Designing an antibody Fv against a Clostridium HTH tetR-type domain-containing protein

Target sequence: MSFKHNYKFKDESERKNTLMEAAFDLAVKNGMDKVTVVDIVNLAETSRVTFYKYFDSVFDILWEIHRSILGEITIFLKDNIHGNNANEKIHSLIDLYKQLYLERFDDIRFTIFFDCYHTHRADDENYLDYIIYSYFYDELINEGLQDGSIKNNLSFRKKLAIQINAIWGLMQRLSVRKDHIQIETSYDAIEILEGLIETTHIILNIG

Starting Fv, with each chain numbered sequentially: VH: EVQLLESGGDLIQPGGSLRLSCAASGVTVDDWFMSWVRQAPGKGLEWVSIIFTDGKTFYADSVKGRFTISRDNSKNTLYLQMHSLRAEDTAVYYCARIAVFFSMEVWGKGTTVTVSS VL: DIVMTQSPSFLSASVGDRVTITCRASQGIIIYLAWYQQKPGKAPKLLIQAAYTLESGVPSRFSGSGSGTEFTLTISSLQPEDFATYYCQQSDRLPFTFGQGTKVEIK

The two are predicted to dock like this:
């Protein structure tokens, strides 16, 4: 499956996008630790010189793909949440995870491989890269505190953090376990994900 | 409605100190990423400083060691403490609330700092 | 630091014209690009974030495009209230940096 963006450049961004698509495909198919510059340029039908024009290393291109995926997912979530108040918007967000799993399966699969691959700890240079995830949810919680639809700030923040990480972790696990999940549990991946989504709605409602 | 109102701008001599305030309404400053941005007369915009929700701070090189961003939750106010002021610090100073992609989505009206001898 | 370069620095156009402003980053910034409008004596106003996401209340004649190092703000049909200075800003890396601005004058 090809890597897709909502944006395009003509000549230069097309070449850069072709390299990123090749790297994405190789990472998802072969595992991220086995991706090489040679494999990328061969699949993209270009040269190592062209690769190094845009990226310093395999890590650099994989990092940029990861940031692009998260940006696209954040935009998707922001564009599709709805409700008369922030609490309703958060519940609509939870419902979007099933659609996210179905429509962006390879993106979710990429993220678990990247999580395993990434060896650097967060520091000042990477601070922005890791806090964007939490800030999106913080915006919604803060809206709810202002509109009165969320009242127990500390309890609600903890419940939401737990549930978001549980859903995300489950989606990642389902993306790599494939048919084994049904053999192991007697339920398919979608049934399990729907169950967690339903449980999340209950947990966020009990105060 | 979210509103930000800066104050504390003044005429001051080089080497002086000044504290800018940004009073917020419709928003709790501790809950959001907040920033200062300045604009010298007739010039463009320059990012000055940011404070994140966990309290971590970052500064432009031109102000590091001289300026400190902070907030006081009890007063719902963001501050910029400025020391060792220089002529090139002369600007309108804006506070801003930061959106998820780190753009400045809500701006105050600005407060003017003039550093001259 | 990432240097943001806008072109043109000045632009004169008639009401109804299609206006294009470009912004180039000295290194790739993915989609972490915002556009601001500033009228004389006023604070800047956010028009577009994430390269192409139009802010609420901003007229649909404004649009953004681009990724990586090349970005474009387009005003499809210039209106009298659009005379202002426009800034791009990258938010991919600290320190956040702005372009030098593009002043749009209406004939």
């Amino acid at each position: 499956m090809s890597f897709k963006h909502n944006y395009k450049f003509k000549d230069e961004s097309e070449r850069k996008n072709t390299l990123m698509e090749a790297a994405f495909d190789l990472a998802v198919k072969n595992g991220m630790d086995k991706v090489t510059v040679v494999d990328i340029v061969n699949l993209a039908e270009t040269s190592r010189v062209t690769f190094y024009k845009y990226f310093d290393s395999v890590f650099d291109i994989l990092w940029e793909i990861h940031r692009s995926i998260l940006g696209e997912i954040t935009i998707f979530l922001k564009d599709n949440i709805h409700g008369n108040n922030a609490n309703e918007k958060i519940h609509s967000l939870i419902d979007l995870y099933k659609q996210l799993y179905l429509e962006r399966f390879d993106d979710i699969r990429f993220t678990i491989f990247f999580d395993c691959y990434h060896t650097h700890r967060a520091d000042d240079e990477n601070y922005l890269d890791y806090i964007i995830y939490s800030y999106f949810y913080d915006e919604l919680i803060n809206e709810g505190l202002q509109d009165g639809s969320i009242k127990n700030n500390l309890s609600f923040r903890k419940k939401l953090a737990i549930q978001i990480n549980a859903i995300w972790g489950l989606m990642q696990r389902l993306s790599v376990r494939k048919d084994h999940i049904q053999i192991e549990t007697s339920y398919d991946a979608i049934e399990i994900l729907e169950g967690l989504i339903e449980t999340t709605h209950i947990i966020l409602n009990i105060g | 409605e979210v509103q930000l109102l800066e104050s504390g701008g003044d005429l001051i001599q080089p080497g002086g100190s000044l504290r800018l305030s940004c009073a917020a309404s419709g928003v709790t400053v501790d809950d959001w990423f907040m920033s200062w941005v300045r604009q010298a007369p007739g010039k463009g915009l320059e990012w000055v400083s940011i404070i994140f929700t966990d309290g971590k701070t970052f500064y432009a090189d031109s102000v590091k060691g001289r300026f400190t961003i902070s907030r006081d939750n009890s007063k719902n106010t963001l501050y910029l403490q400025m020391h060792s002021l220089r002529a090139e610090d002369t600007a309108v100073y804006y506070c801003a609330r930061i959106a998820v992609f780190f753009s400045m989505e809500v701006w105050g009206k600005g407060t003017t700092v003039t550093v001259s001898s | 630091d990432i240097v943001m370069t806008q072109s043109p620095s000045f632009l004169s156009a008639s009401v109804g014209d299609r206006v294009t402003i470009t912004c180039r980053a000295s290194q790739g910034i993915i989609i972490y690009l915002a556009w601001y409008q500033q009228k004389p004596g006023k604070a800047p106003k956010l028009l577009i974030q994430a390269a192409y996401t139009l802010e609420s209340g901003v007229p649909s004649r404004f649009s953004g495009s681009g990724s990586g190092t090349e970005f474009t703000l387009t005003i499809s049909s210039l209106q009298p209230e659009d005379f202002a200075t426009y800034y791009c800003q990258q938010s991919d890396r600290l320190p956040f940096t702005f372009g030098q601005g593009t002043k749009v004058e209406i004939k």

All structures and effects on binding here are a prediction model's presumably reasonable guesses, not measurements.

1. What happens when heavy-chain T53->S and light-chain Y32->S are made together? T53 grazes the target's Y135 and D138, while Y32 rests against its R67. Predicted binding is far weaker, and the starting design remains the template. The variant cannot be placed reliably on the target. Losing the large tyrosine ring is a plausible cause, though neither mutation is tested alone.

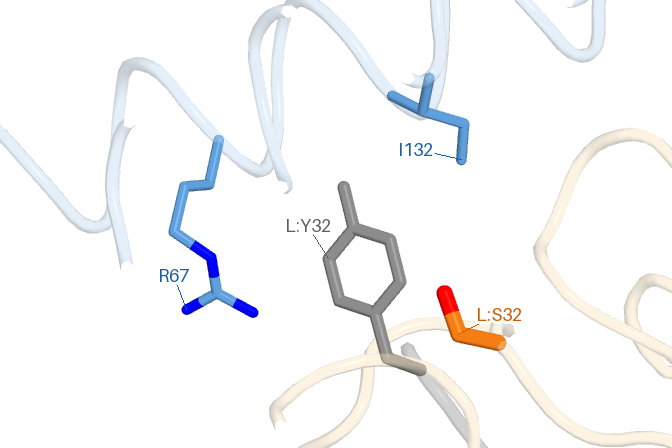
Light-chain Y32->S near target R67 and I132, with the old side chain gray, the new one orange and target residues blue. Dashes in these pictures mark polar contacts in a single prediction; a bond that most other predictions lack is treated as absent in the text.

2. How does the template respond to heavy-chain F33->M with light-chain D92->W? F33 lies against target I131 and Y135 and hydrogen-bonds to Y135 through its backbone; D92 forms a salt bridge with target R67. Predicted binding is about the same, so neither mutation is kept. M33 preserves the phenylalanine's contacts. W92 meets target E64 and R67 and makes a backbone hydrogen bond to R67, which may offset the lost charge pair.

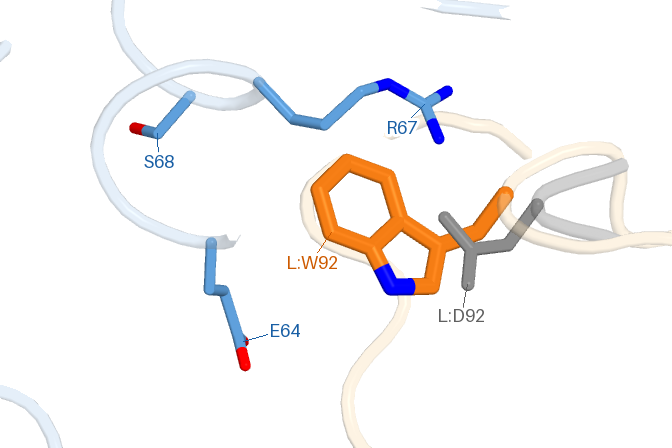
Light-chain D92->W beside target E64, R67 and S68.

3. What if light-chain D92->N alone takes the charge out of that salt bridge with target R67? The predicted effect is negligible, and the template stands. N92 hydrogen-bonds to R67 through both side chain and backbone, suggesting that a neutral partner serves this arginine about as well as an acid.

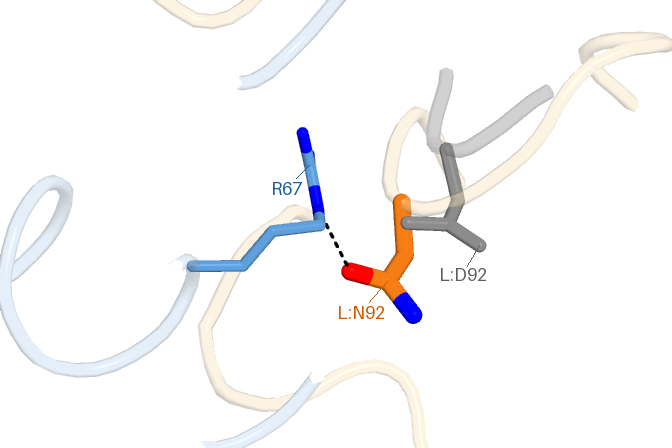
Light-chain D92->N beside target R67.

4. Where does heavy-chain T28->S with heavy-chain F33->L lead? T28 has no lasting contact with the target, whereas F33 touches its I131 and Y135. This pair leaves predicted binding essentially unchanged and is set aside. S28 also stays clear of the target. L33 loses I131 but still lies against Y135 and keeps the backbone hydrogen bond, so an aromatic ring seems optional here.

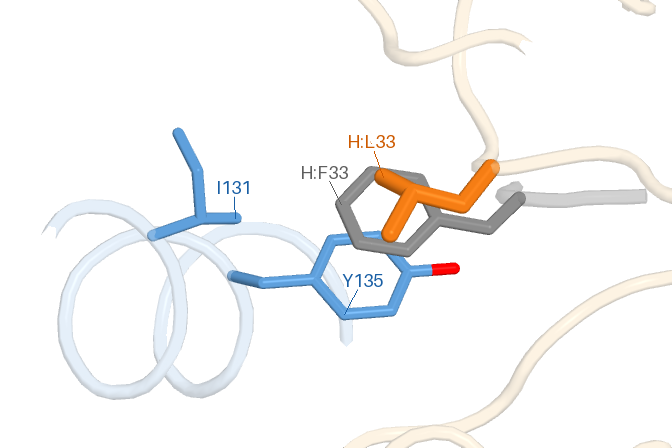
Heavy-chain F33->L near target I131 and Y135.

5. What does heavy-chain F33->H do, putting a more polar ring against target I131 and Y135? Binding is predicted to hold steady, and F33 stays. Histidine retains both contacts and the backbone hydrogen bond. That bond survives with methionine, leucine and histidine alike, which may explain the position's tolerance.

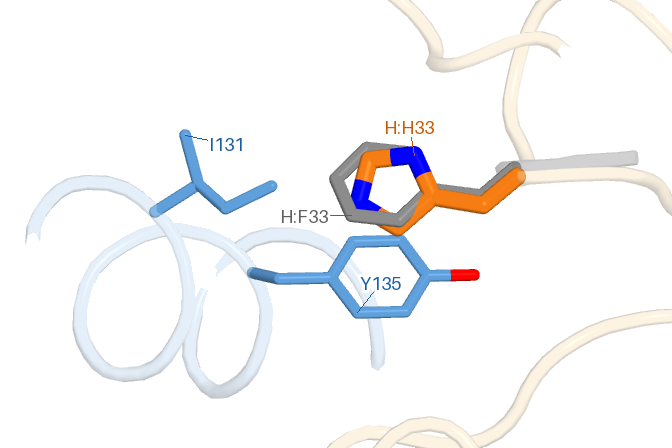
Heavy-chain F33->H beside target I131 and Y135.

6. What follows from heavy-chain D54->L with light-chain Y32->E? D54 hydrogen-bonds to target Y127, and Y32 leans on target R67. The combination is predicted to impair binding severely and is dropped. No dependable bound arrangement emerges. Leucine's side chain cannot hydrogen-bond, and glutamate, although it could pair with arginine, lacks tyrosine's broad surface. Both variants that replace Y32 fare badly, pointing to that ring, but each carries another mutation.

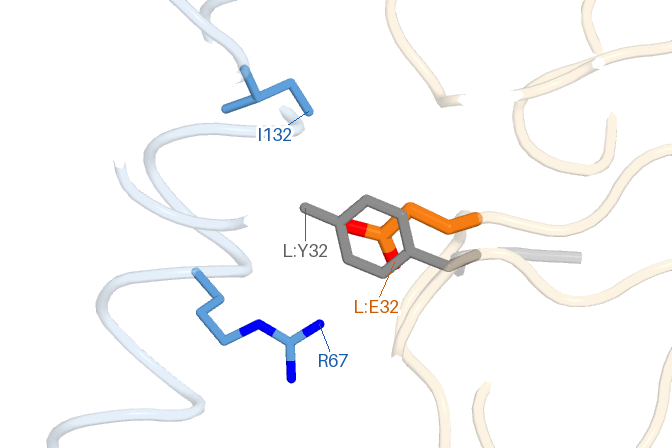
Light-chain Y32->E near target R67 and I132.

7. How does heavy-chain D31->L fare? The aspartate touches target N142 and hydrogen-bonds to it through the backbone. Predicted binding is stronger, and this variant becomes the template. L31 keeps both interactions. Light-chain Y32 gains contact with target I132, but it also does so in variants that show no gain, so the contacts leave the result unexplained. Perhaps it helps to remove a negative charge near a helix bearing target E139 and E143, or leucine suits nearby target L145.

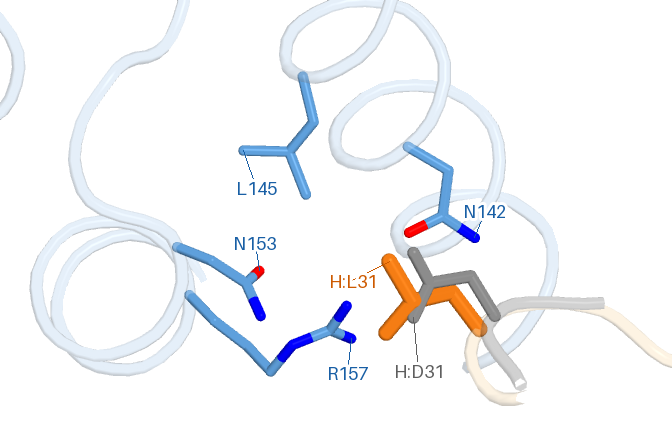
Heavy-chain D31->L with target N142, L145, N153 and R157.

8. Does heavy-chain I98->V matter, given that I98 reaches target Y135 through a backbone hydrogen bond? Predicted binding scarcely moves, and the template keeps I98. Valine makes the same bond, and heavy-chain T53 settles against Y135. Trimming a side chain probably costs little when the backbone makes the contact.

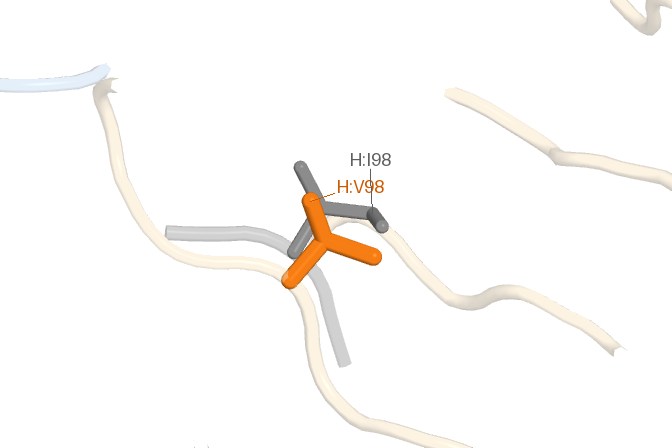
Heavy-chain I98->V, with no target residue close enough to be drawn.

9. What comes of heavy-chain G26->M with light-chain L94->Q? G26 only brushes target Q146, while L94 sits against target L128. Together they are predicted to impair binding, and neither is carried forward. M26 still just skims Q146 and Q94 still touches L128, but heavy-chain F102 loses target I131. A polar amide is probably a poorer neighbor for L128 than leucine, although replacing the flexible glycine could also strain its loop.

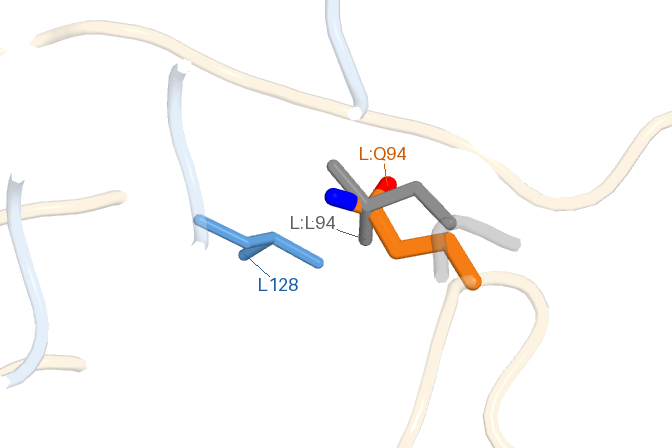
Light-chain L94->Q beside target L128.

10. What if one ring grows and another goes, with heavy-chain F52->W and heavy-chain F101->A? F52 contacts target Y127, L128 and I131; F101 contacts target T74, I75 and I132. Predicted binding weakens sharply, so the template is unchanged. The model finds no convincing way to seat this variant. Tryptophan may crowd its site, alanine may leave a hydrophobic gap between target helices, or both.

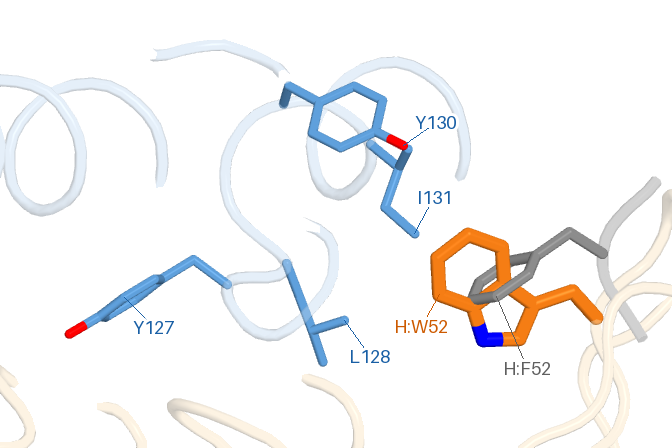
Heavy-chain F52->W among target Y127, L128, Y130 and I131.

11. What is the effect of heavy-chain F58->G with light-chain Y52->L? F58 lies against target D124 and Y127, and Y52 in the template touches target K10 and I75. There is no appreciable change in predicted binding, and the variant is not adopted. Neither new residue holds a contact with the target, and light-chain L94 loses target L128. Apparently these two rings contribute little, despite touching the target.

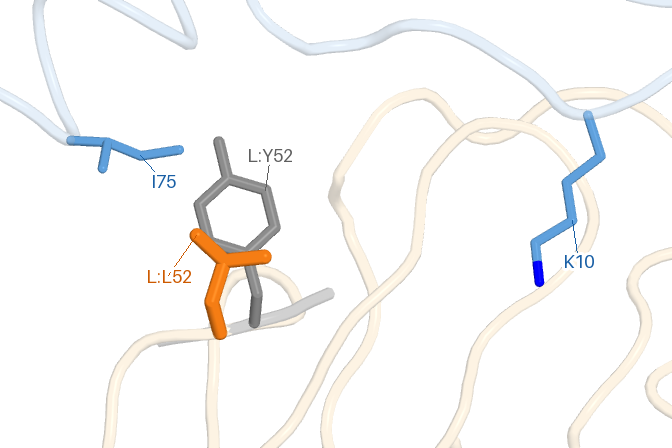
Light-chain Y52->L near target K10 and I75.

12. How about heavy-chain D54->E, lengthening the acid that hydrogen-bonds to target Y127? Predicted binding stays level, and D54 is retained. Glutamate makes the same hydrogen bond, so there seems to be room for either length.

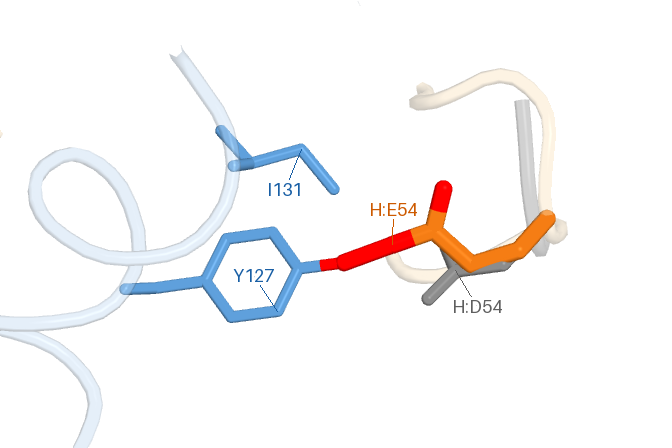
Heavy-chain D54->E near target Y127 and I131.

13. What do light-chain G28->S and light-chain Y52->R do together? G28 makes no persistent contact, and Y52 rests on target K10 and I75. The pair is predicted to improve binding, and both mutations join heavy-chain L31 in the template. S28 hydrogen-bonds to target K16 and E64, while R52 forms a salt bridge with target E72. Serine supplies a hydroxyl that glycine lacks, and arginine offers a charge that neither tyrosine nor leucine can. Either or both could account for the gain.

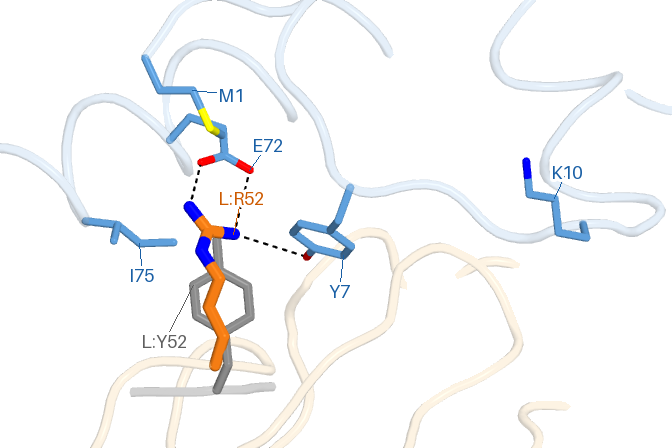
Light-chain Y52->R with target M1, Y7, K10, E72 and I75.

14. What does a hydroxyl add in heavy-chain F102->Y, where the ring nestles against target L128, I131 and I132? Predicted binding is much as before, and the template keeps F102. Y102 retains those contacts and hydrogen-bonds to the target backbone at L128 and I132. The new bonds may only repay the cost of taking the hydroxyl out of water.

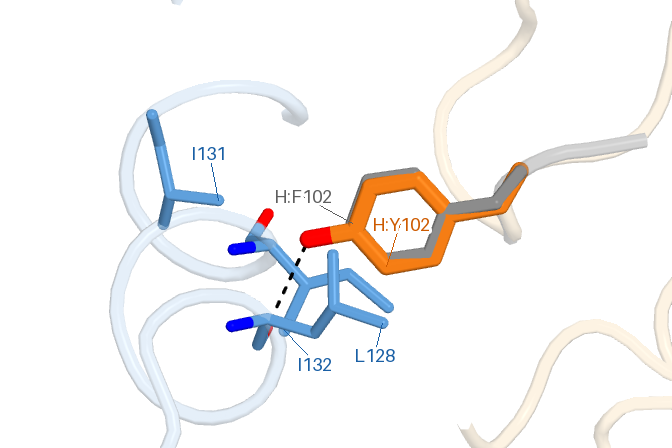
Heavy-chain F102->Y against target L128, I131 and I132.

The best design is variant 13, carrying heavy-chain D31->L, light-chain G28->S and light-chain Y52->R. Its predicted binding is far stronger than the starting design's, with moderate confidence in the modelled interface.

Final sequence: VH: EVQLLESGGDLIQPGGSLRLSCAASGVTVDLWFMSWVRQAPGKGLEWVSIIFTDGKTFYADSVKGRFTISRDNSKNTLYLQMHSLRAEDTAVYYCARIAVFFSMEVWGKGTTVTVSS VL: DIVMTQSPSFLSASVGDRVTITCRASQSIIIYLAWYQQKPGKAPKLLIQAARTLESGVPSRFSGSGSGTEFTLTISSLQPEDFATYYCQQSDRLPFTFGQGTKVEIK

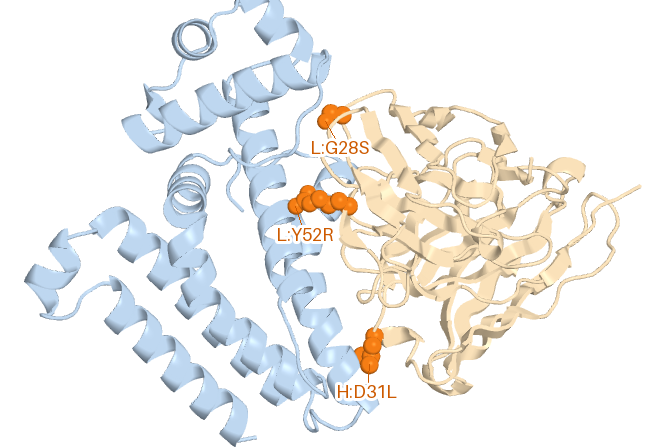
The final complex, with the target pale blue, the binder pale orange and side chains that differ from the start as orange spheres.

What does this target want from a binder? The predictions favor hydrophobic cover for its I75, L128, I131, I132 and Y135, supplied by heavy-chain F33, F52, V100, F101 and F102 and light-chain Y32, L94 and F96. Heavy-chain 33 accepts several sizable side chains, and heavy-chain 102 takes either phenylalanine or tyrosine. Backbone hydrogen bonds from the heavy chain reach target Y135, E139 and N142, with leucine preferred to aspartate at heavy-chain 31.

Around that core, the predictions favor matched polar partners: light-chain S28 for target K16 and E64, together with light-chain R52 for target E72. Either acid serves at heavy-chain 54 for target Y127, while target R67 does not appear to need an acid at light-chain 92.

The changes to avoid, all seen only in paired mutations, are small or acidic replacements for light-chain Y32, enlarging heavy-chain F52 while shrinking heavy-chain F101, and making light-chain L94 polar while replacing heavy-chain G26.